Side-chain changes in a nanobody designed against a sequestosome-1-like protein

The target was the sequestosome-1-like protein of Dicentrarchus labrax, with the sequence: MPVQVHARLLGKNESVKEVRKFDVSQSFFHRNFAYFHTKIAEAFHLRKRFKLYYKDNDEMVVFSSDNELATALTTVQDNVFNVYIKVSEQSKSKPKPNNV

The starting binder was a nanobody, numbered sequentially along its chain: QVQLQESGGGLVQAGGSLRLSCTVSGRIPEPSALGWFRQAAGKGREFVAAMNEGLDFTYHTDSVKGRFTISKDSAKNTMYLQMNSLKPEDTAVYYCAHTSGVIALRRESYYDNWGQGTQVTVSS

Predicted structure:
Amino acid sequence: MPVQVHARLLGKNESVKEVRKFDVSQSFFHRNFAYFHTKIAEAFHLRKRFKLYYKDNDEMVVFSSDNELATALTTVQDNVFNVYIKVSEQSKSKPKPNNV
Amino acid sequence: QVQLQESGGGLVQAGGSLRLSCTVSGRIPEPSALGWFRQAAGKGREFVAAMNEGLDFTYHTDSVKGRFTISKDSAKNTMYLQMNSLKPEDTAVYYCAHTSGVIALRRESYYDNWGQGTQVTVSS
Repeated sequence: MPVQVHARLLGKNESVKEVRKFDVSQSFFHRNFAYFHTKIAEAFHLRKRFKLYYKDNDEMVVFSSDNELATALTTVQDNVFNVYIKVSEQSKSKPKPNNV
Repeated sequence: QVQLQESGGGLVQAGGSLRLSCTVSGRIPEPSALGWFRQAAGKGREFVAAMNEGLDFTYHTDSVKGRFTISKDSAKNTMYLQMNSLKPEDTAVYYCAHTSGVIALRRESYYDNWGQGTQVTVSS
């Protein structure tokens, strides 16, 4: 049975910037976090570090290993896996004060 | 095809311990998962704990964390639920179950094969 991944790239204040959906087999996830992370980077053309999150009881929970992915998958309903993406870098625009 | 049989249920005083066994007949494929569920009288069946076959992964529902431990002896093809510090609220029929999937392990509708259940009664 396929799993539909609903991936949402988040911006500031957790606003949704981009949504992508794709189907994978359930076996795709088995021992395969690193490949899943790579597939997300490719799909969204991400060139910076990013973290993956899932929601559990309205809490955003990071996952970054095979075991944490297995935990995330326990929350799946209706064969839909909701994943949220945050680029790890904070804002770069910290202007220097100019002759305050 | 996987067939499951629970054992080890019984009557125990609050604060006591029991170990439930789930003997699995047939080949357990990889990937797949095994889980424990329970049903108190007049209530729906609720998730207790699960483990993946072939991954060093276990997950326990919050109400049993620190008290219950799921494990497996592959040589005996038997899954266990060690239940410590038992409370009257743990009184239920306990079921083991199997799914050939790796998603939604907390949801009973994702499990394909079920045991017959074993009664656990915790007296106050």

All structures and effects on binding described here were predicted by computation, and none was measured.

The first mutant combined p.Ile103Asn and p.Tyr110Arg in CDR3 and gave a large predicted loss against its parent, the starting design. Ile103 had lain against target Val3, Gln26, Leu73, Val76 and Asn79, while Tyr110 had hydrogen-bonded to target Asn79. The mutant could not be placed reliably on the target. A polar amide probably suited that largely hydrophobic patch poorly, but the effects of the two changes could not be separated.

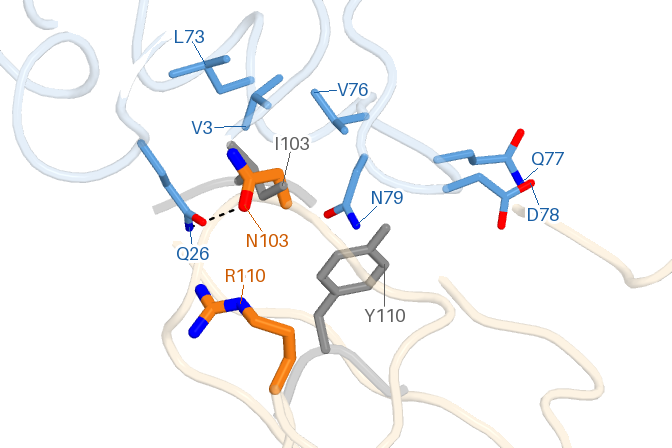
The changes p.Ile103Asn and p.Tyr110Arg near target Val3, Leu73, Val76 and Asn79, with old side chains in gray, new ones in orange and target residues in blue. Here and below, any dashes link polar atoms that lie close in one sampled model; the description keeps to bonds found in a majority of the models.

Pairing p.Ala104Gln with p.Tyr110Gln in CDR3 left computed binding about the same. Gln104 kept alanine's main-chain hydrogen bond with target Leu73 and its contact with Val76, and added hydrogen bonds to the target backbone at Asp78 and Asn79. Gln110 gave up tyrosine's bonds to target Asn79 and only grazed Gln26. One change may have offset the other, and the starting design remained the parent.

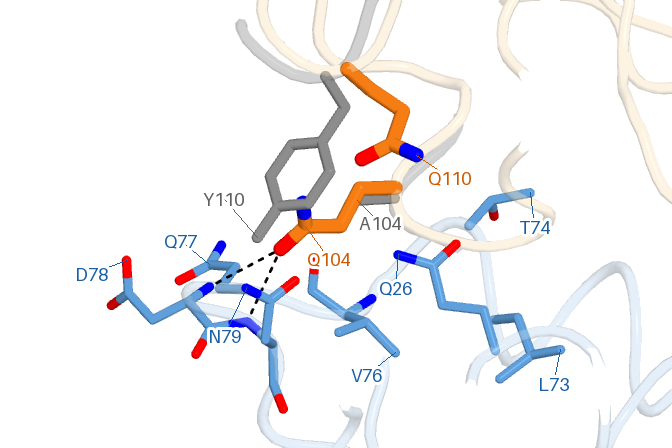
The changes p.Ala104Gln and p.Tyr110Gln with target Gln26, Leu73, Val76, Asp78 and Asn79.

With p.Leu55Met in CDR2, predicted binding was stronger. Leucine had scarcely reached target His30, Arg31, Asp66, Asn67 and Ala70, whereas methionine settled against all of these except Ala70. Its longer, unbranched side chain was probably better able to span the space between the target's loop and helix. This mutant became the parent.

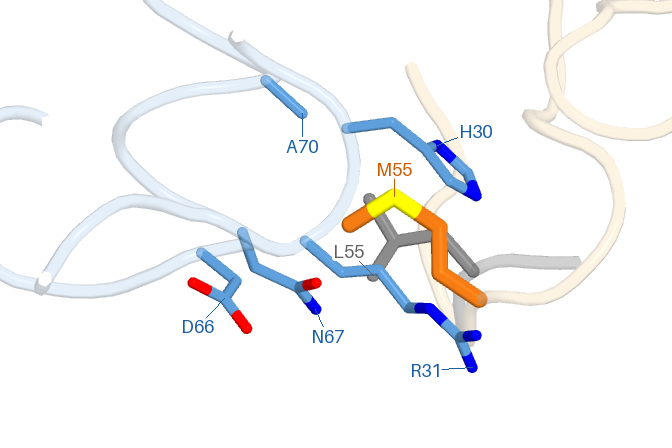
The change p.Leu55Met among target His30, Arg31, Asp66, Asn67 and Ala70.

The CDR3 change p.Arg107Tyr was expected to reduce affinity and was not kept. In the parent, arginine only brushed target Val76 and Gln77. Tyrosine rested on target Thr75 and Gln77 and hydrogen-bonded to the latter, and binder Phe57 gained contact with target Thr74. These added contacts did not explain the loss.

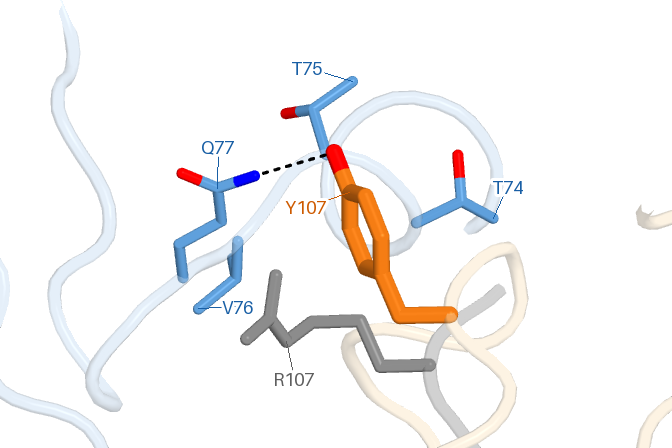
The change p.Arg107Tyr beside target Thr74, Thr75, Val76 and Gln77.

When p.Ala104Val and p.Arg106Ile were introduced together in CDR3, computed binding went down sharply. Ala104 had shared a main-chain hydrogen bond with target Leu73, and Arg106 had lain against target Thr74 and hydrogen-bonded to it. No dependable arrangement emerged for the mutant. Isoleucine lacks a hydrogen-bonding side chain, and branched valine may have crowded the paired backbones, so either change could have been responsible.

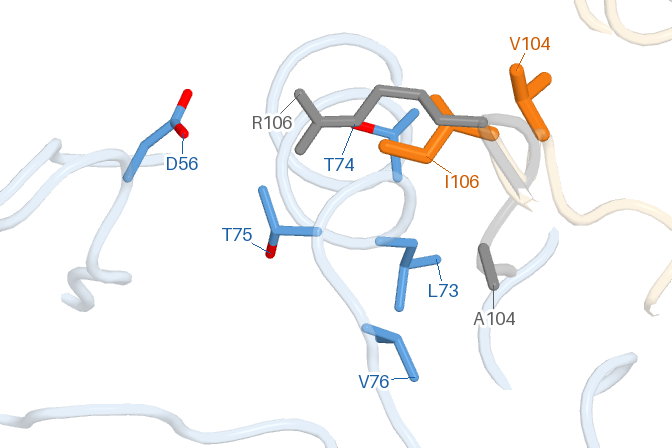
The changes p.Ala104Val and p.Arg106Ile, laid onto the parent's pose, with target Asp56, Leu73, Thr74 and Val76.

In CDR1, p.Pro31Ser produced a predicted loss. Proline had touched target Ser27 and His30, but serine reached only His30, and the neighbouring binder residue Glu30 lost both its hydrogen bond and its packing with that histidine. The small polar side chain probably offered too little surface at this position.

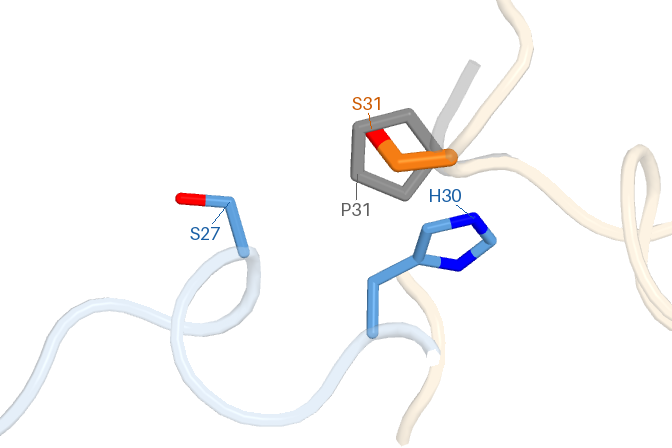
The change p.Pro31Ser next to target Ser27 and His30.

The mutant carrying p.Gly101Val in CDR3 had much weaker predicted binding. Glycine had made only glancing contact with target Gln26, yet with valine the binder had no well-defined position on the target. So slight a contact could hardly account for the result. The loop may have needed the space or the backbone angles that glycine allows.

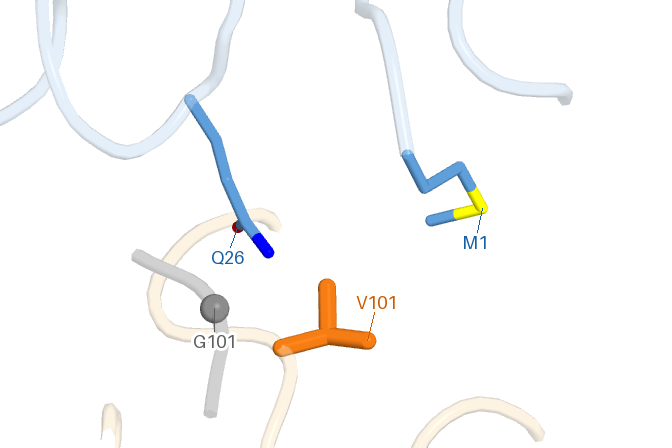
The change p.Gly101Val with target Met1 and Gln26.

On its own, p.Arg106His was expected to reduce affinity greatly. Arginine had supplied a hydrogen bond and close contact to target Thr74, and the histidine mutant yielded no trustworthy complex. Histidine is shorter and mostly uncharged at neutral pH, which suggested that arginine's reach or charge mattered here. Losing this arginine might also have been enough to explain the earlier result with Val104 and Ile106.

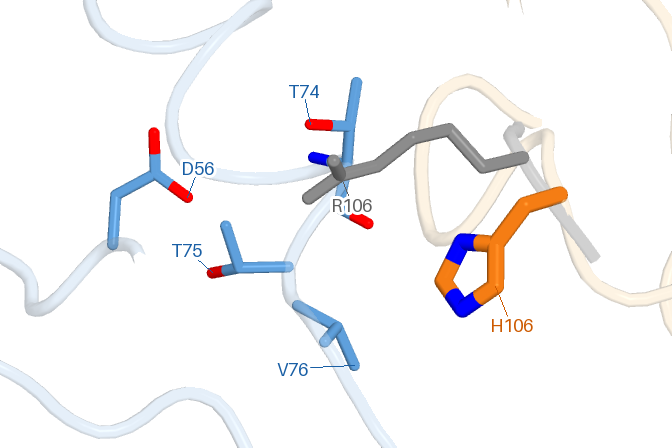
The change p.Arg106His near target Asp56, Thr74, Thr75 and Val76.

The change p.Ala104Met brought a large predicted loss. Alanine had sat against target Val76 with its backbone bonded to target Leu73, whereas the methionine mutant could not be positioned with any certainty. Bulk alone was an insufficient explanation, because the similarly sized glutamine had been accommodated alongside p.Tyr110Gln. Glutamine may have compensated for its size through hydrogen bonds that methionine could not make.

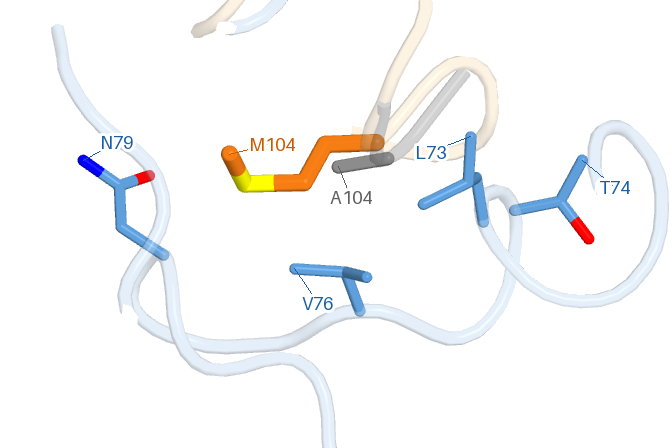
The change p.Ala104Met with target Leu73, Thr74, Val76 and Asn79.

At the same position, p.Ala104Gly made computed binding go up markedly. Glycine lost the contact with target Val76 but preserved the main-chain hydrogen bond with Leu73. Elsewhere, binder Glu53 gained a backbone hydrogen bond to target His30, and binder Phe57 came against target Thr74. Removing the methyl group may have let CDR3 relax and the whole binder seat more favourably. This mutant, carrying Met55 and Gly104, became the parent.

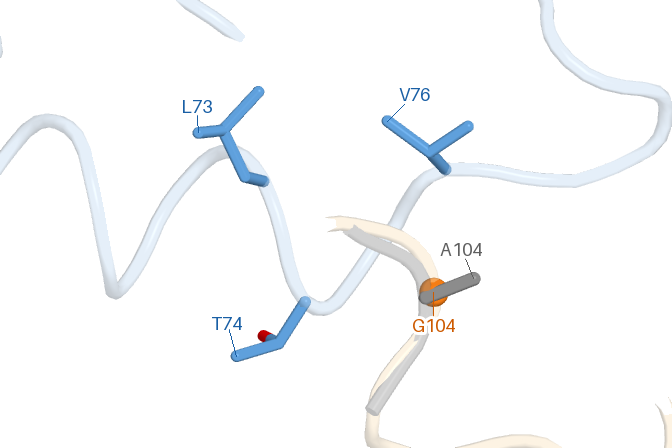
The change p.Ala104Gly beside target Leu73, Thr74 and Val76.

Together, p.Pro31Leu in CDR1 and p.Val102Ile in CDR3 gave a predicted gain. Leu31 retained proline's contacts with target Ser27 and His30 and added Gln26. Ile102 kept valine's backbone hydrogen bond and packing with target Gln26 and extended to Phe29 and His30, while binder Met55 now reached target Ala70. The salt bridge between binder Glu30 and target Arg31 disappeared, as did backbone hydrogen bonds from binder Glu53 and Ile103 to target His30 and Gln26, respectively. Broader nonpolar packing apparently outweighed these losses, although neither change could be credited alone. Both were carried into the new parent.

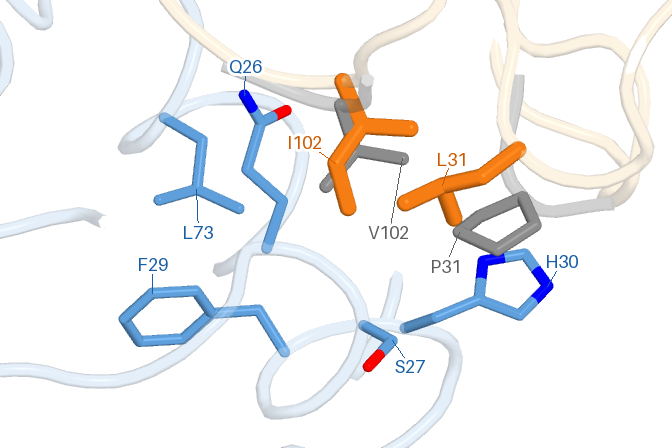
The changes p.Pro31Leu and p.Val102Ile with target Gln26, Ser27, Phe29 and His30.

After p.Ile103Leu, predicted binding was weaker. Leucine met the same target residues as isoleucine, namely Val3, Gln26, Leu73 and Val76. Binder Ile102 even gained contact with target Leu73, and binder Arg107 formed a hydrogen bond to the backbone of target Val76. The contacts therefore left the loss unexplained, though isoleucine's branching may have fitted the patch more closely.

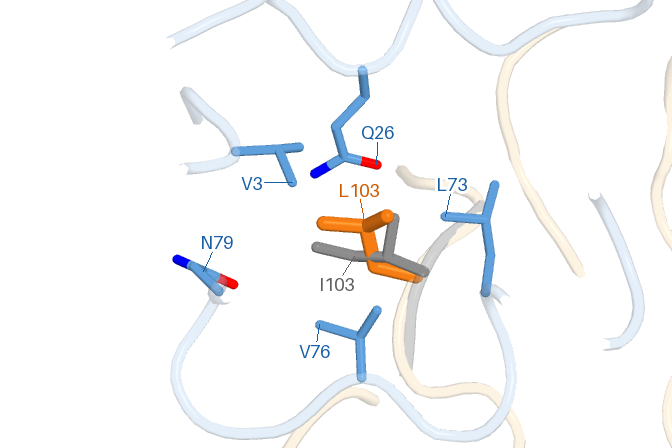
The change p.Ile103Leu among target Val3, Gln26, Leu73 and Val76.

The same exchange one residue earlier, p.Ile102Leu, sent computed binding down. Leucine held the backbone hydrogen bond to target Gln26 and the contact with His30, but no longer nestled against Gln26 or Phe29. Binder Leu31 and Met55 also lost touch with target Gln26 and Ala70, respectively, although binder Tyr110 gained packing against target Asn79. A branch close to the backbone, present in both valine and isoleucine, seemed to favour packing against target Gln26.

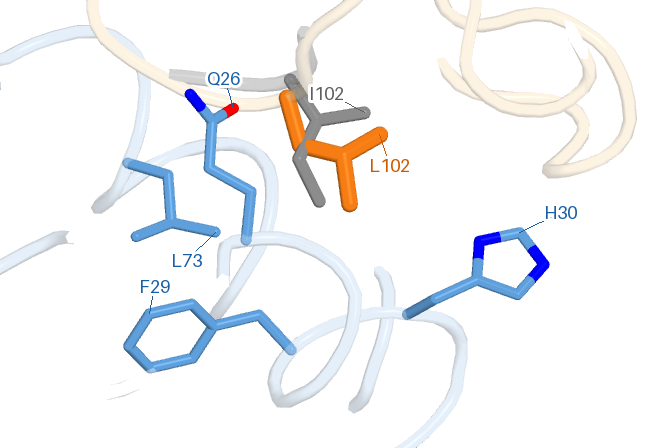
The change p.Ile102Leu with target Gln26, Phe29, His30 and Leu73.

Combining p.Arg106Tyr with p.Tyr110Asp was expected to reduce affinity severely. In this parent, Arg106 formed a salt bridge with target Asp56 as well as engaging Thr74, and Tyr110 hydrogen-bonded to target Asp78 and Asn79. No reliable binding mode was found for the mutant. The pair removed a positive charge and added a negative one where the target presented aspartates, a plausible penalty that could not be divided between the changes.

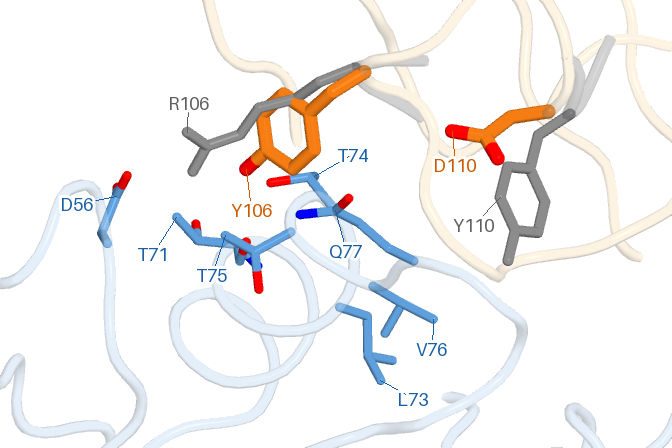
The changes p.Arg106Tyr and p.Tyr110Asp, laid onto the parent's pose, with target Asp56, Thr74, Val76 and Gln77.

For p.Ile102Asn, the result was a large predicted loss. Asparagine preserved the backbone hydrogen bond to target Gln26 and made a new hydrogen bond to His30, but isoleucine's packing against Gln26, Phe29 and His30 was gone. Binder Leu31 parted from target Gln26, and binder Met55 from target Asp66 and Ala70, while binder Arg107 gained a bond to the backbone of target Thr75. The added hydrogen bonds appeared to be a poor substitute for nonpolar contact.

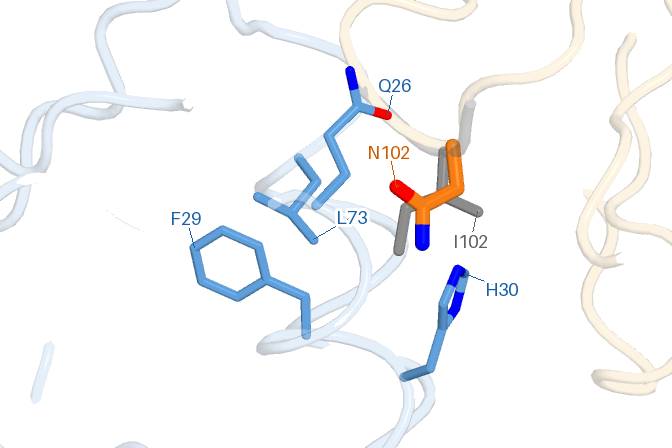
The change p.Ile102Asn near target Gln26, Phe29, His30 and Leu73.

In CDR2, p.Gly54Phe weakened predicted binding. Glycine had made a backbone hydrogen bond to target Arg31. Phenylalanine made one to target His30 instead and lay against Ser27 and His30. Meanwhile binder Met55 lost its contacts with target Arg31 and Asp66, and binder Leu31 its contact with target Gln26. The ring probably found room at the expense of neighbours that had been well placed.

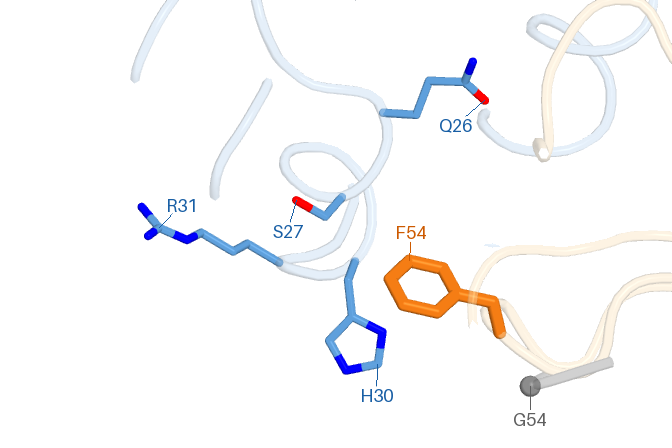
The change p.Gly54Phe with target Gln26, Ser27, His30 and Arg31.

With p.Ile102Gly, computed binding went down steeply. Where isoleucine had engaged target Gln26, Phe29 and His30, glycine merely skimmed Gln26 and Leu73, and the backbone hydrogen bond was lost. The binder shifted on the target, its Leu31 leaving target Gln26 and Ser27 and its Met55 leaving target Asp66. This suggested that Ile102 helped to hold the other loops in register with the target.

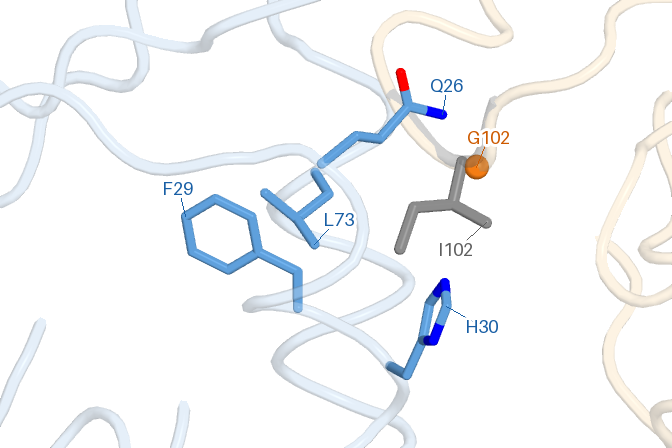
The change p.Ile102Gly beside target Gln26, Phe29, His30 and Leu73.

The adjacent CDR3 changes p.Gly104Thr and p.Leu105Gln made predicted binding far weaker. Gly104 had provided the main-chain bond with target Leu73, and Leu105 had rested on target Thr74, but the mutant's placement was too uncertain to assign contacts. Threonine may have hindered the approach of the backbones, or glutamine may have replaced leucine's nonpolar surface poorly. Neither change was tested alone, and neither was kept.

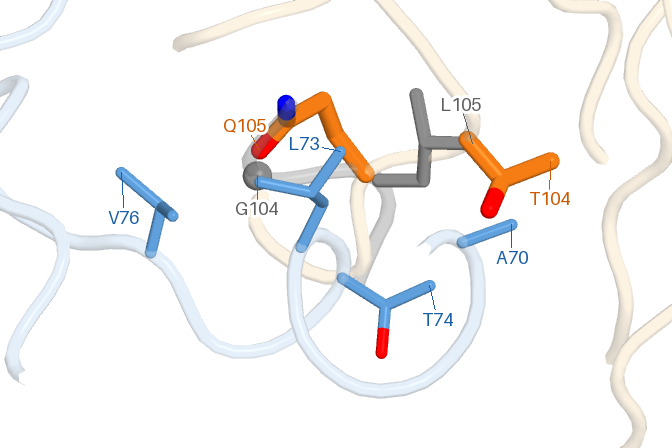
The changes p.Gly104Thr and p.Leu105Gln, laid onto the parent's pose, with target Ala70, Leu73, Thr74 and Val76.

The best design overall carried p.Pro31Leu, p.Leu55Met, p.Val102Ile and p.Ala104Gly. Its predicted binding was much stronger than that of the starting design, and its interface was modelled with confidence. Its sequence was: QVQLQESGGGLVQAGGSLRLSCTVSGRIPELSALGWFRQAAGKGREFVAAMNEGMDFTYHTDSVKGRFTISKDSAKNTMYLQMNSLKPEDTAVYYCAHTSGIIGLRRESYYDNWGQGTQVTVSS

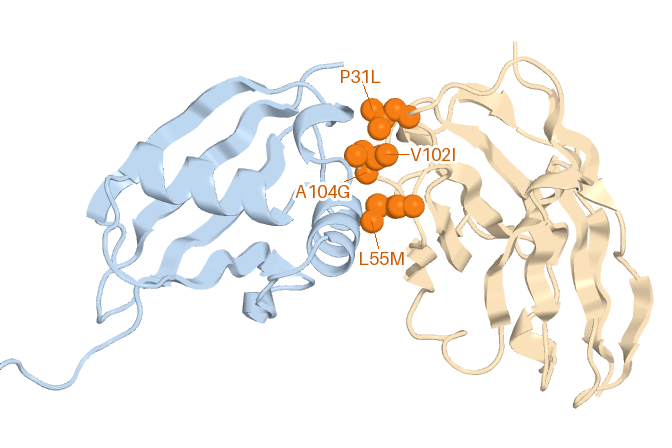
The whole final complex, with the target in pale blue, the binder in pale orange and the side chains that differ from the start as orange spheres.

Taken together, the predictions favoured an interface centred on the binder's CDR3. Isoleucine was preferred at 102, against target Gln26, Phe29 and His30, and at 103, against target Val3, Gln26, Leu73 and Val76, with even leucine inferior at both. Glycine served best at 104, where the backbone bonded to target Leu73, and was far preferable to valine at 101. Arginine was favoured at 106, within reach of target Asp56 and Thr74, and over tyrosine at 107. Binder Leu105 and Tyr110 added packing and hydrogen bonds, respectively, although their individual importance was never isolated.

Outside CDR3, the predictions favoured a flexible, nonpolar methionine at binder position 55, glycine at 54 and, at least in company with Ile102, leucine at 31. Binder Asp56, Phe57 and Tyr59 met the target helix between Asn67 and Thr74 but were not varied. The computed results argued against a polar or absent side chain at 102, serine at 31, added bulk at 54 or 101, a larger nonpolar residue at 104, and replacing Arg106. Additional contacts did not in themselves bring a predicted gain, and the designs expected to bind best combined closely fitted nonpolar side chains with intact backbone hydrogen bonds at binder positions 102 and 104.